# Side-chain changes in a minibinder against a phage head completion protein

The starting design was a helical minibinder of 63 residues, modelled against a phage head completion protein from Eubacteriales, or possibly one domain of it.

Target sequence: MYIINPGEFKHRFELQELKIGIDVDNIPTKQLTTILMAKCRVRNNVASNKELDNGERTAITKIITARYPKHLVDFDVEDANRYKVLYNNKTYEVISMSNIREENKYLQINIGVTE

Starting design: SKEEEEKFFEEEIKDLEKLAKKLSPKNRKIIEILIEIAKKYKSIEILDIGYYVLILLEKEEKQ

Structure prediction before any mutation:
């Protein structure tokens, strides 16, 4: 049964992308650029540290659900390392993302902090 | 439901209007036109484009 409802999307977040740019000295640098401002549902993931079986300690602390950003032609849901999330004035790491049911309708973003 | 989707659409319009007030008058007009087009076609996708254009305009105004 499909239960995702845009009426639940009460919080605002920014999706940011790490891009390699060239500064004034022609030196490659990484820069964060906001690519999306949207509403979402936020659920707290209360510390079930189901970290990977192998030493990665990136804990998911929040689960964001939002509309899939169809207008972003270069968006790659499989490449979490390209992205960060700004929510409540705090920047979170994107641990993983999922195109829910592969429908291009809703996006789940698992975010957290690295210790 | 249709009612929740319409409410979501109207709320996104209001939020975009508020954000656009921070832009110069010329750039705010660009966003206002995009909002009118989104309303005319009842298109959340056009409104998504409006938010993206806002991001670009804010960046330009900061240099």
């Amino acid at each position: 049964m499909y239960i995702i409802n845009p009426g639940e999307f009460k919080h605002r977040f920014e999706l940011q992308e790490l891009k390699i740019g060239i500064d004034v000295d022609n030196i490659p640098t990484k820069q964060l650029t906001t690519i999306l401002m949207a509403k979402c549902r936020v659920r707290n993931n209360v510390a079930s540290n189901k970290e990977l079986d192998n030493g990665e300690r990136t804990a998911i602390t929040k689960i964001i659900t939002a509309r899939y950003p169809k207008h972003l032609v270069d968006f790659d849901v499989e490449d979490a390392n390209r992205y960060k999330v700004l929510y409540n004035n705090k920047t979170y790491e994107v641990i993983s993302m999922s195109n829910i049911r592969e429908e291009n309708k809703y996006l789940q973003i698992n975010i957290g902090v690295t210790e | 439901s249709k009612e929740e989707e319409e409410k979501f659409f109207e709320e996104e319009i209001k939020d975009l209007e508020k954000l656009a007030k921070k832009l110069s008058p010329k750039n705010r007009k660009i966003i206002e036109i995009l909002i009118e087009i989104a309303k005319k076609y009842k298109s959340i996708e056009i409104l998504d484009i409006g938010y993206y254009v806002l991001i670009l305009l804010e960046k330009e105004e900061k240099q």

The binder lay against the target with its first and third helices. On helix 1, E11, E12 and D15 formed salt bridges within a basic patch comprising target R12 and K39, while F8 rested against target P6, F9 and K39. On helix 3, D48 paired with target R67, Y52 met target H71 and L72, and I55 covered target T34, L36 and M37.

All structures and effects on binding described here were computed, and none was tested experimentally. Each round altered the incumbent, the best design up to that point, and was judged against it.

## Round 1: E11Y+E45N

Binder E11 formed a salt bridge with target K39, and E45 grazed target K70. With these changes, the target was predicted to be held far more weakly. No reliable pose emerged, perhaps because two negative charges had been removed opposite lysines.

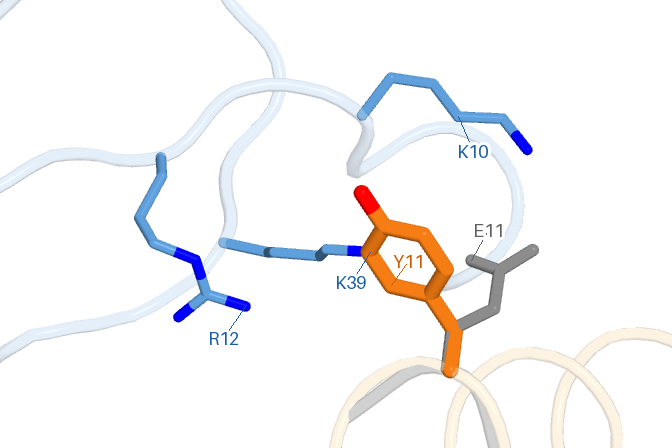
E11Y laid onto the earlier design's pose, with the old side chain gray, the new one orange and target K10, R12 and K39 blue. Here and below, any dashes link polar atoms that lie close in one sampled model; the text goes by what most predictions agree on, which may be fewer bonds.

## Round 2: E4P+I44W

Binder E4 hydrogen-bonded to target N5, and I44 leaned on target R67. Given this pair, the model expected greatly diminished binding. The binder could not be placed with confidence. Proline may have disturbed helix 1, or tryptophan may have been too bulky beside the arginine.

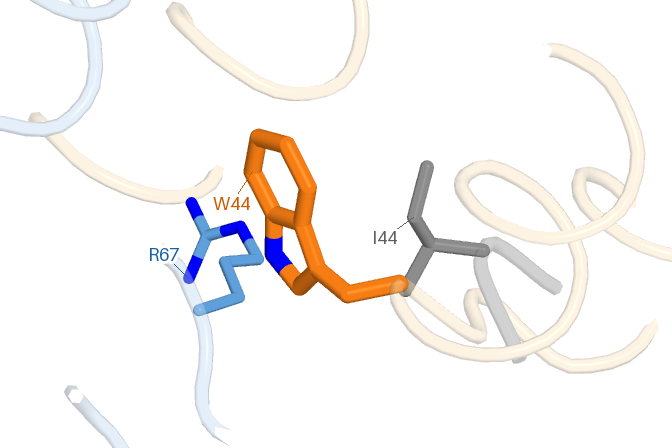
I44W beside target R67.

## Round 3: F8Y+L54V

Binder F8 sat among target P6, F9 and K39, whereas L54 only brushed target M37. The variant was expected to bind much more weakly than the incumbent. Its position was uncertain. An added hydroxyl might suit the phenylalanine's site poorly, although valine, shorter and less helix-favoring than leucine, could also have been responsible.

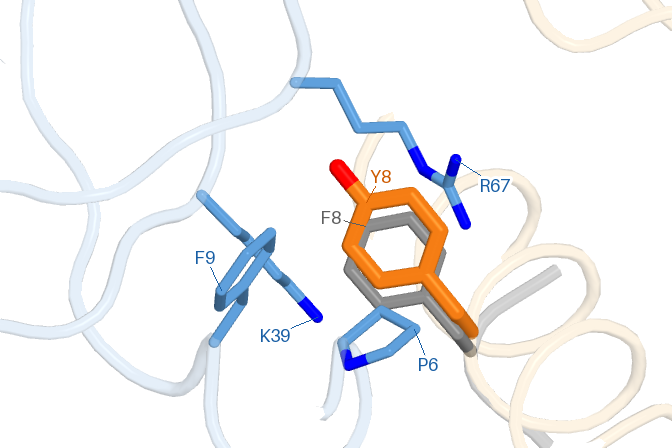
F8Y among target P6, F9, K39 and R67.

## Round 4: E4D+I44L

These changes again involved the binder's hydrogen bond to target N5 and its packing against target R67. They were computed to be favorable for binding and were carried forward. D4 kept the hydrogen bond and also nestled against target N5, while L44 preserved the arginine contact. The shorter acid may have fitted more closely, but neither change was tested alone.

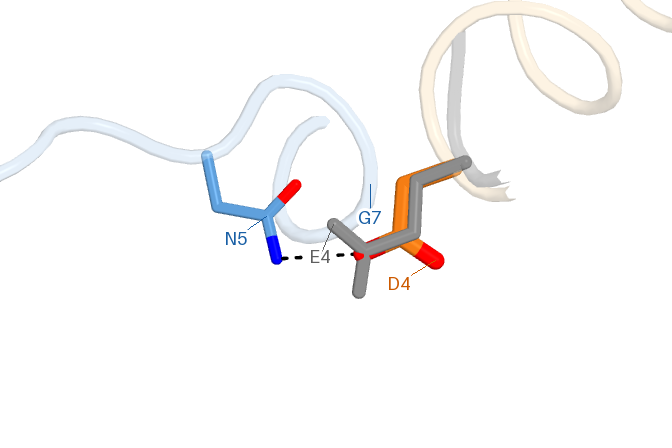
E4D near target N5 and G7.

## Round 5: D15E+Y51Q

In the incumbent, D15 bridged target R12 and K39, and Y51 lightly touched target M37. Predicted binding after the changes was far weaker. E15 retained only the arginine, while Q51 lay against target M37 and hydrogen-bonded to its backbone. That new bond apparently did not compensate for losing the aromatic ring, the lysine bridge or both.

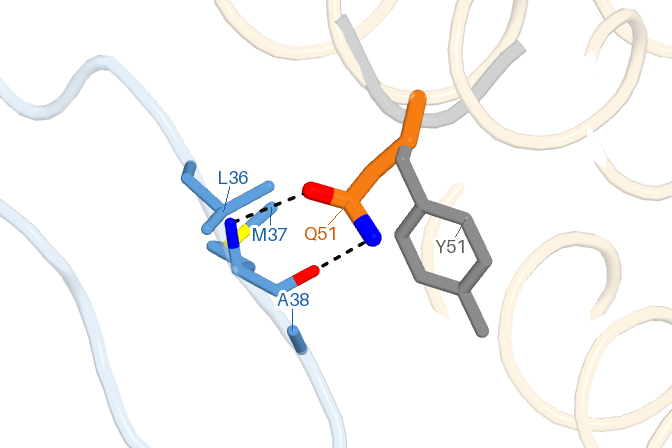
Y51Q alongside target L36, M37 and A38.

## Round 6: E12D+D15S

Binder E12 lay against target K39, near the salt bridges from D15 to target R12 and K39. Had the pair been adopted, the modelled hold on the target would have been much weaker. No dependable pose was found. Shortening one acid and removing another plausibly left the basic patch poorly matched.

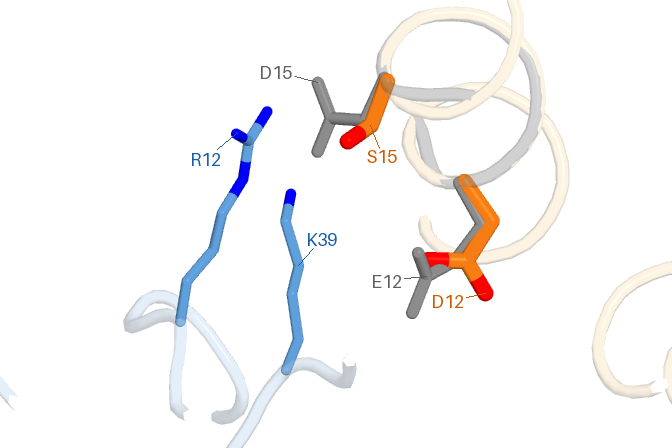
E12D+D15S laid onto the earlier design's pose, with target R12 and K39.

## Round 7: D48E+Y52H

Binder D48 paired with target R67 and touched target H71, while Y52 covered target H71 and L72. Given these changes, expected binding fell sharply. The complex was too uncertain to interpret, though the longer acid may have put its charge out of register with the arginine.

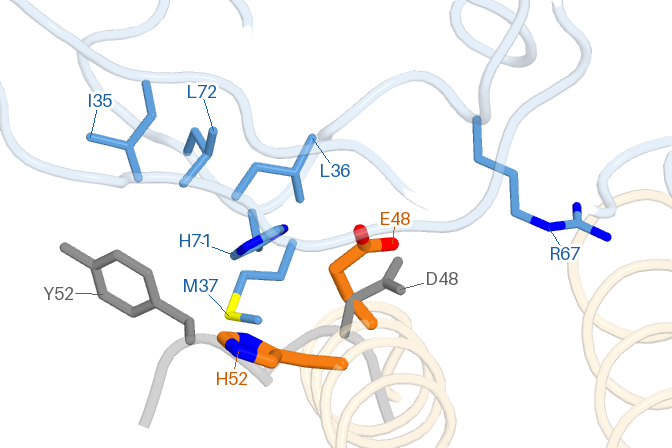
D48E+Y52H with target M37, R67, H71 and L72.

## Round 8: D15E+E58R

Binder D15 engaged target R12 and K39, and E58 just reached target M37. The variant was predicted to bind more strongly than the incumbent and replaced it. E15 rested on target R12 without either salt bridge, and R58 remained marginal, so the contacts did not explain the gain. The result did point to Y51Q as the likelier liability in round 5.

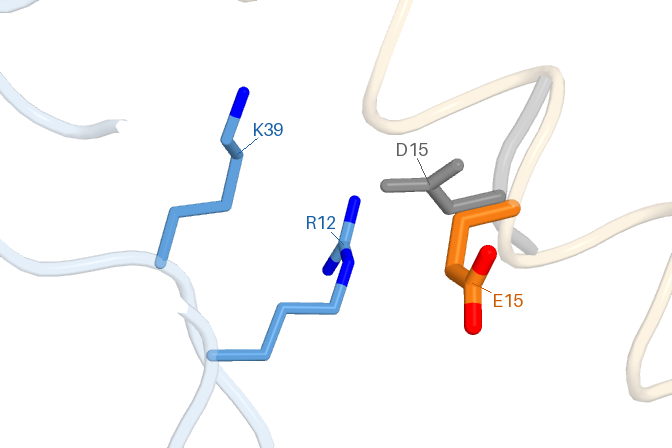
D15E facing target R12 and K39.

## Round 9: E15P+L19K+I49S

Binder E15 and L19 lay on target R12 and M37, respectively, and I49 skimmed target H71. The combination was computed to be highly unfavorable for binding. It yielded no credible pose. Proline probably disrupted helix 1, and replacing two hydrophobic side chains with polar ones may have loosened the packing further.

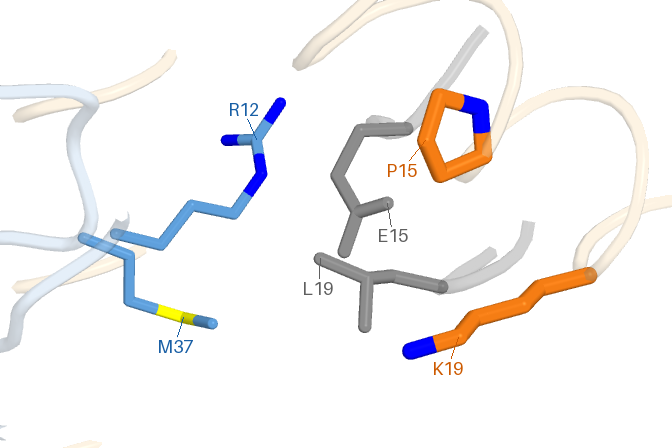
E15P+L19K laid onto the earlier design's pose, with target R12 and M37.

## Round 10: E12M+L54F

Binder E12 formed a salt bridge with target R12 and touched target K39, while L54 had slight contact with target M37. Modelled binding after the changes was weaker. M12 kept the lysine contact but lost the bridge, which may have outweighed the fuller packing of F54 against target M37.

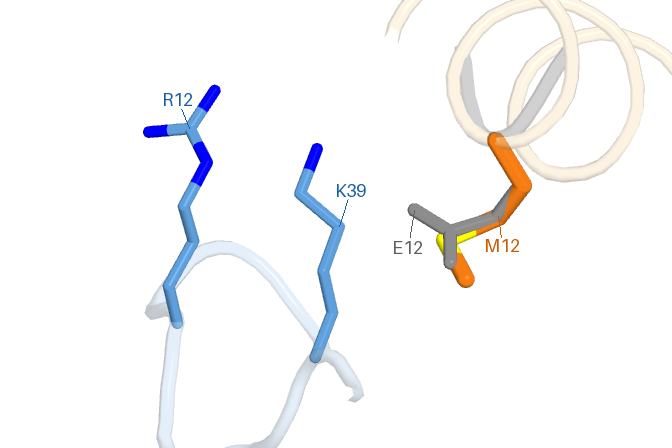
E12M near target R12 and K39.

## Round 11: F8W+E15Q+E45Y

Binder F8 contacted target P6, F9, K39 and R67, E15 rested on target R12, and E45 paired with target K70. With all three replaced, the target was predicted to be held far less tightly. W8 lost target F9, Q15 stayed against the arginine, and Y45 exchanged the salt bridge for contact with target H71. Either a poorer ring fit or the reduced negative charge could have accounted for this.

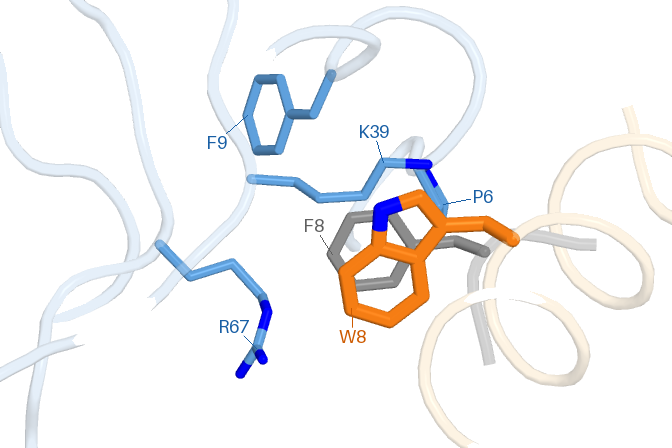
F8W with target P6, F9, K39 and R67.

## Round 12: F8D+D48T+Y52S

Binder F8 occupied the site around target P6 and F9, D48 bridged to target R67, and Y52 met target H71 and L72. Given these replacements, the model expected much poorer binding. No trustworthy arrangement was obtained, presumably because two packing rings and a charge pair were removed together.

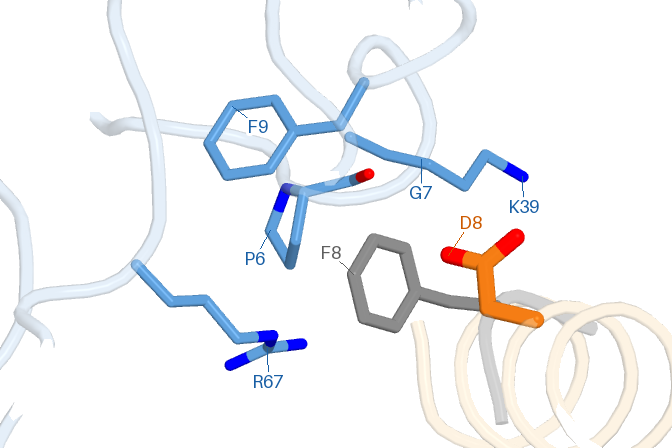
F8D among target P6, G7, F9, K39 and R67.

## Round 13: E11D+E17K

Binder E11 paired with target K39, whereas E17 had no consistent partner on the target. The variant was expected to bind about as well as the incumbent, which was retained. D11 kept the salt bridge and added a backbone hydrogen bond to target R12, while K17 stayed clear. Either acid therefore seemed adequate at position 11.

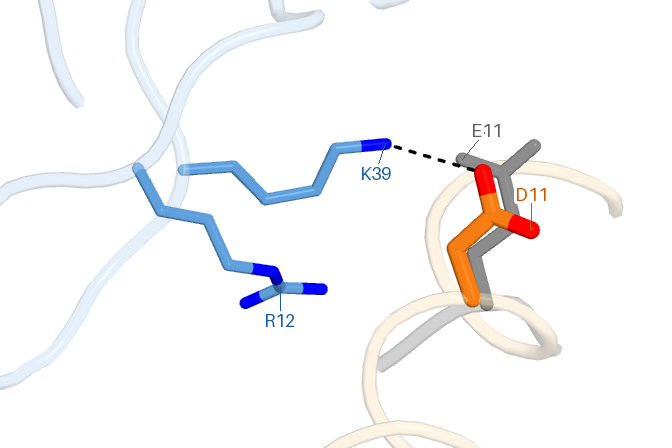
E11D beside target R12 and K39.

## Round 14: A38G+Y52H+L54F

Binder A38, in helix 2, made no lasting target contact; Y52 lay on target H71 and L72, and L54 grazed target M37. The set was predicted to favor binding and became the incumbent. G38 remained off the interface, H52 kept only target H71, F54 settled against target M37, and binder Y51 gained a hydrogen bond to target R12. The last two contacts may have supplied the benefit, though no change was isolated. Y52H and L54F had each appeared in a rejected pair, suggesting that their companions mattered.

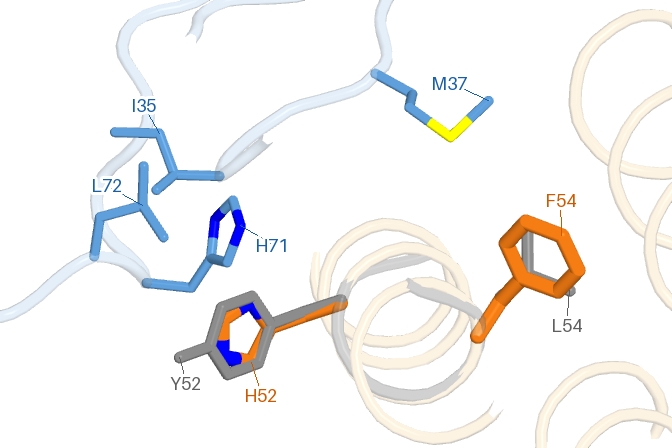
Y52H+L54F with target I35, M37, H71 and L72.

## Round 15: F8L+E45D

Binder F8 still touched target P6, F9, K39 and R67, and E45 paired with target K70. Computed binding after the changes was weaker. L8 reached only target K39, whereas D45 bridged both target R67 and K70. The extra charge pair apparently could not replace the ring's packing.

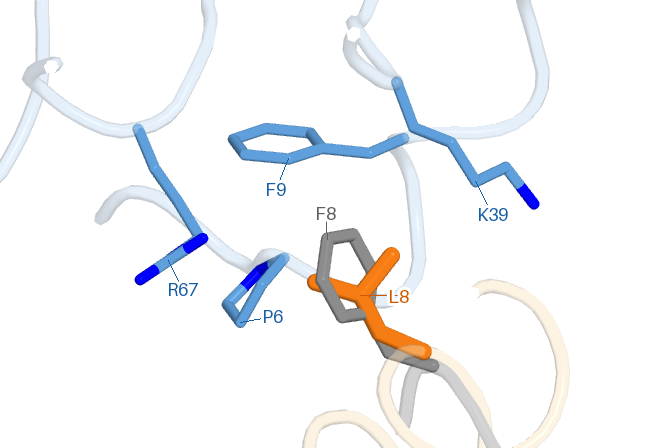
F8L among target P6, F9, K39 and R67.

## Round 16: F8L+S24N+E45D

The same two changes were combined with one at binder S24, a loop residue without stable target contact. Had this set been adopted, the predicted hold would have been weaker than the incumbent's. L8 and D45 behaved as before, and N24 did not engage the target, so the loop change offered no evident rescue.

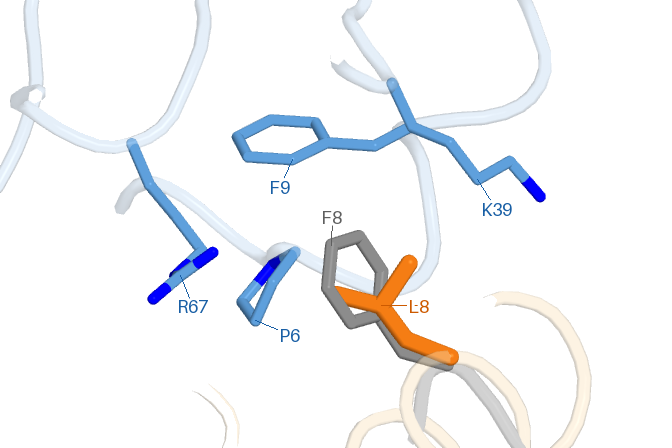
F8L in this variant, with target P6, F9, K39 and R67.

## Round 17: F8L+E11D+K22E

Binder F8 filled its site beside target P6 and F9, E11 paired with target K39, and K22 had no regular target partner. Given these changes, the model expected greatly diminished binding. L8 again touched only the lysine, D11 kept the salt bridge, and E22 stayed unengaged. Lost ring packing probably contributed, but the contacts did not explain why this decline was steeper.

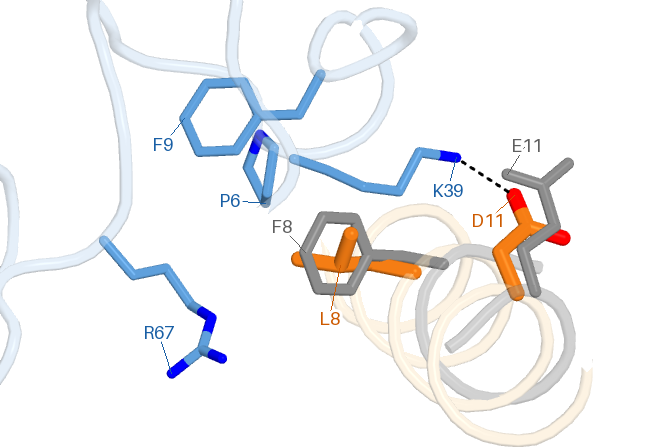
F8L+E11D with target P6, F9, K39 and R67.

## The design carrying E4D+D15E+A38G+I44L+Y52H+L54F+E58R

The best design combined the changes from rounds 4, 8 and 14. It had a confidently modelled interface and was predicted to bind far better than the starting design.

Final design: SKEDEEKFFEEEIKELEKLAKKLSPKNRKIIEILIEIGKKYKSLEILDIGYHVFILLRKEEKQ

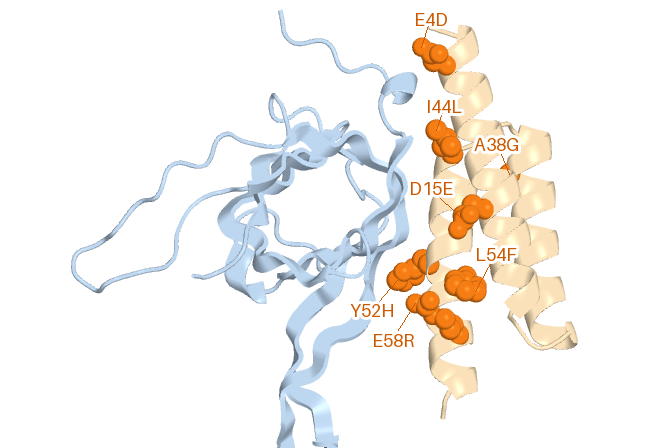
The final complex, with the target pale blue, the binder pale orange and side chains that differ from the start as orange spheres.

The predictions favored a binder that met the target's basic side chains with acids. In the final model, binder E11 paired with target K39, E12 and E15 with target R12, E45 with target K70, and D48 with target R67. Aspartate seemed acceptable at position 11, whereas lengthening D48 remained suspect.

They also favored close packing around these charges. Phenylalanine appeared best suited to binder position 8, against target P6 and F9: every variant replacing it fared worse, although each carried other changes. Hydrophobic L19, F54 and I55 gathered around target M37, and L44 lay on target R67. Among the binder's polar groups, D4 hydrogen-bonded to target N5 and Y51 to target R12, while the H52 ring sufficed against target H71.

The predictions disfavored combinations that put proline in helix 1, removed interface acids, or traded interface rings for non-aromatic side chains. Since the changes always came in groups, these preferences remain inferences, but they pointed to intact helices presenting acids to the target's lysines and arginines, a phenylalanine at position 8, and hydrophobic cover for target M37.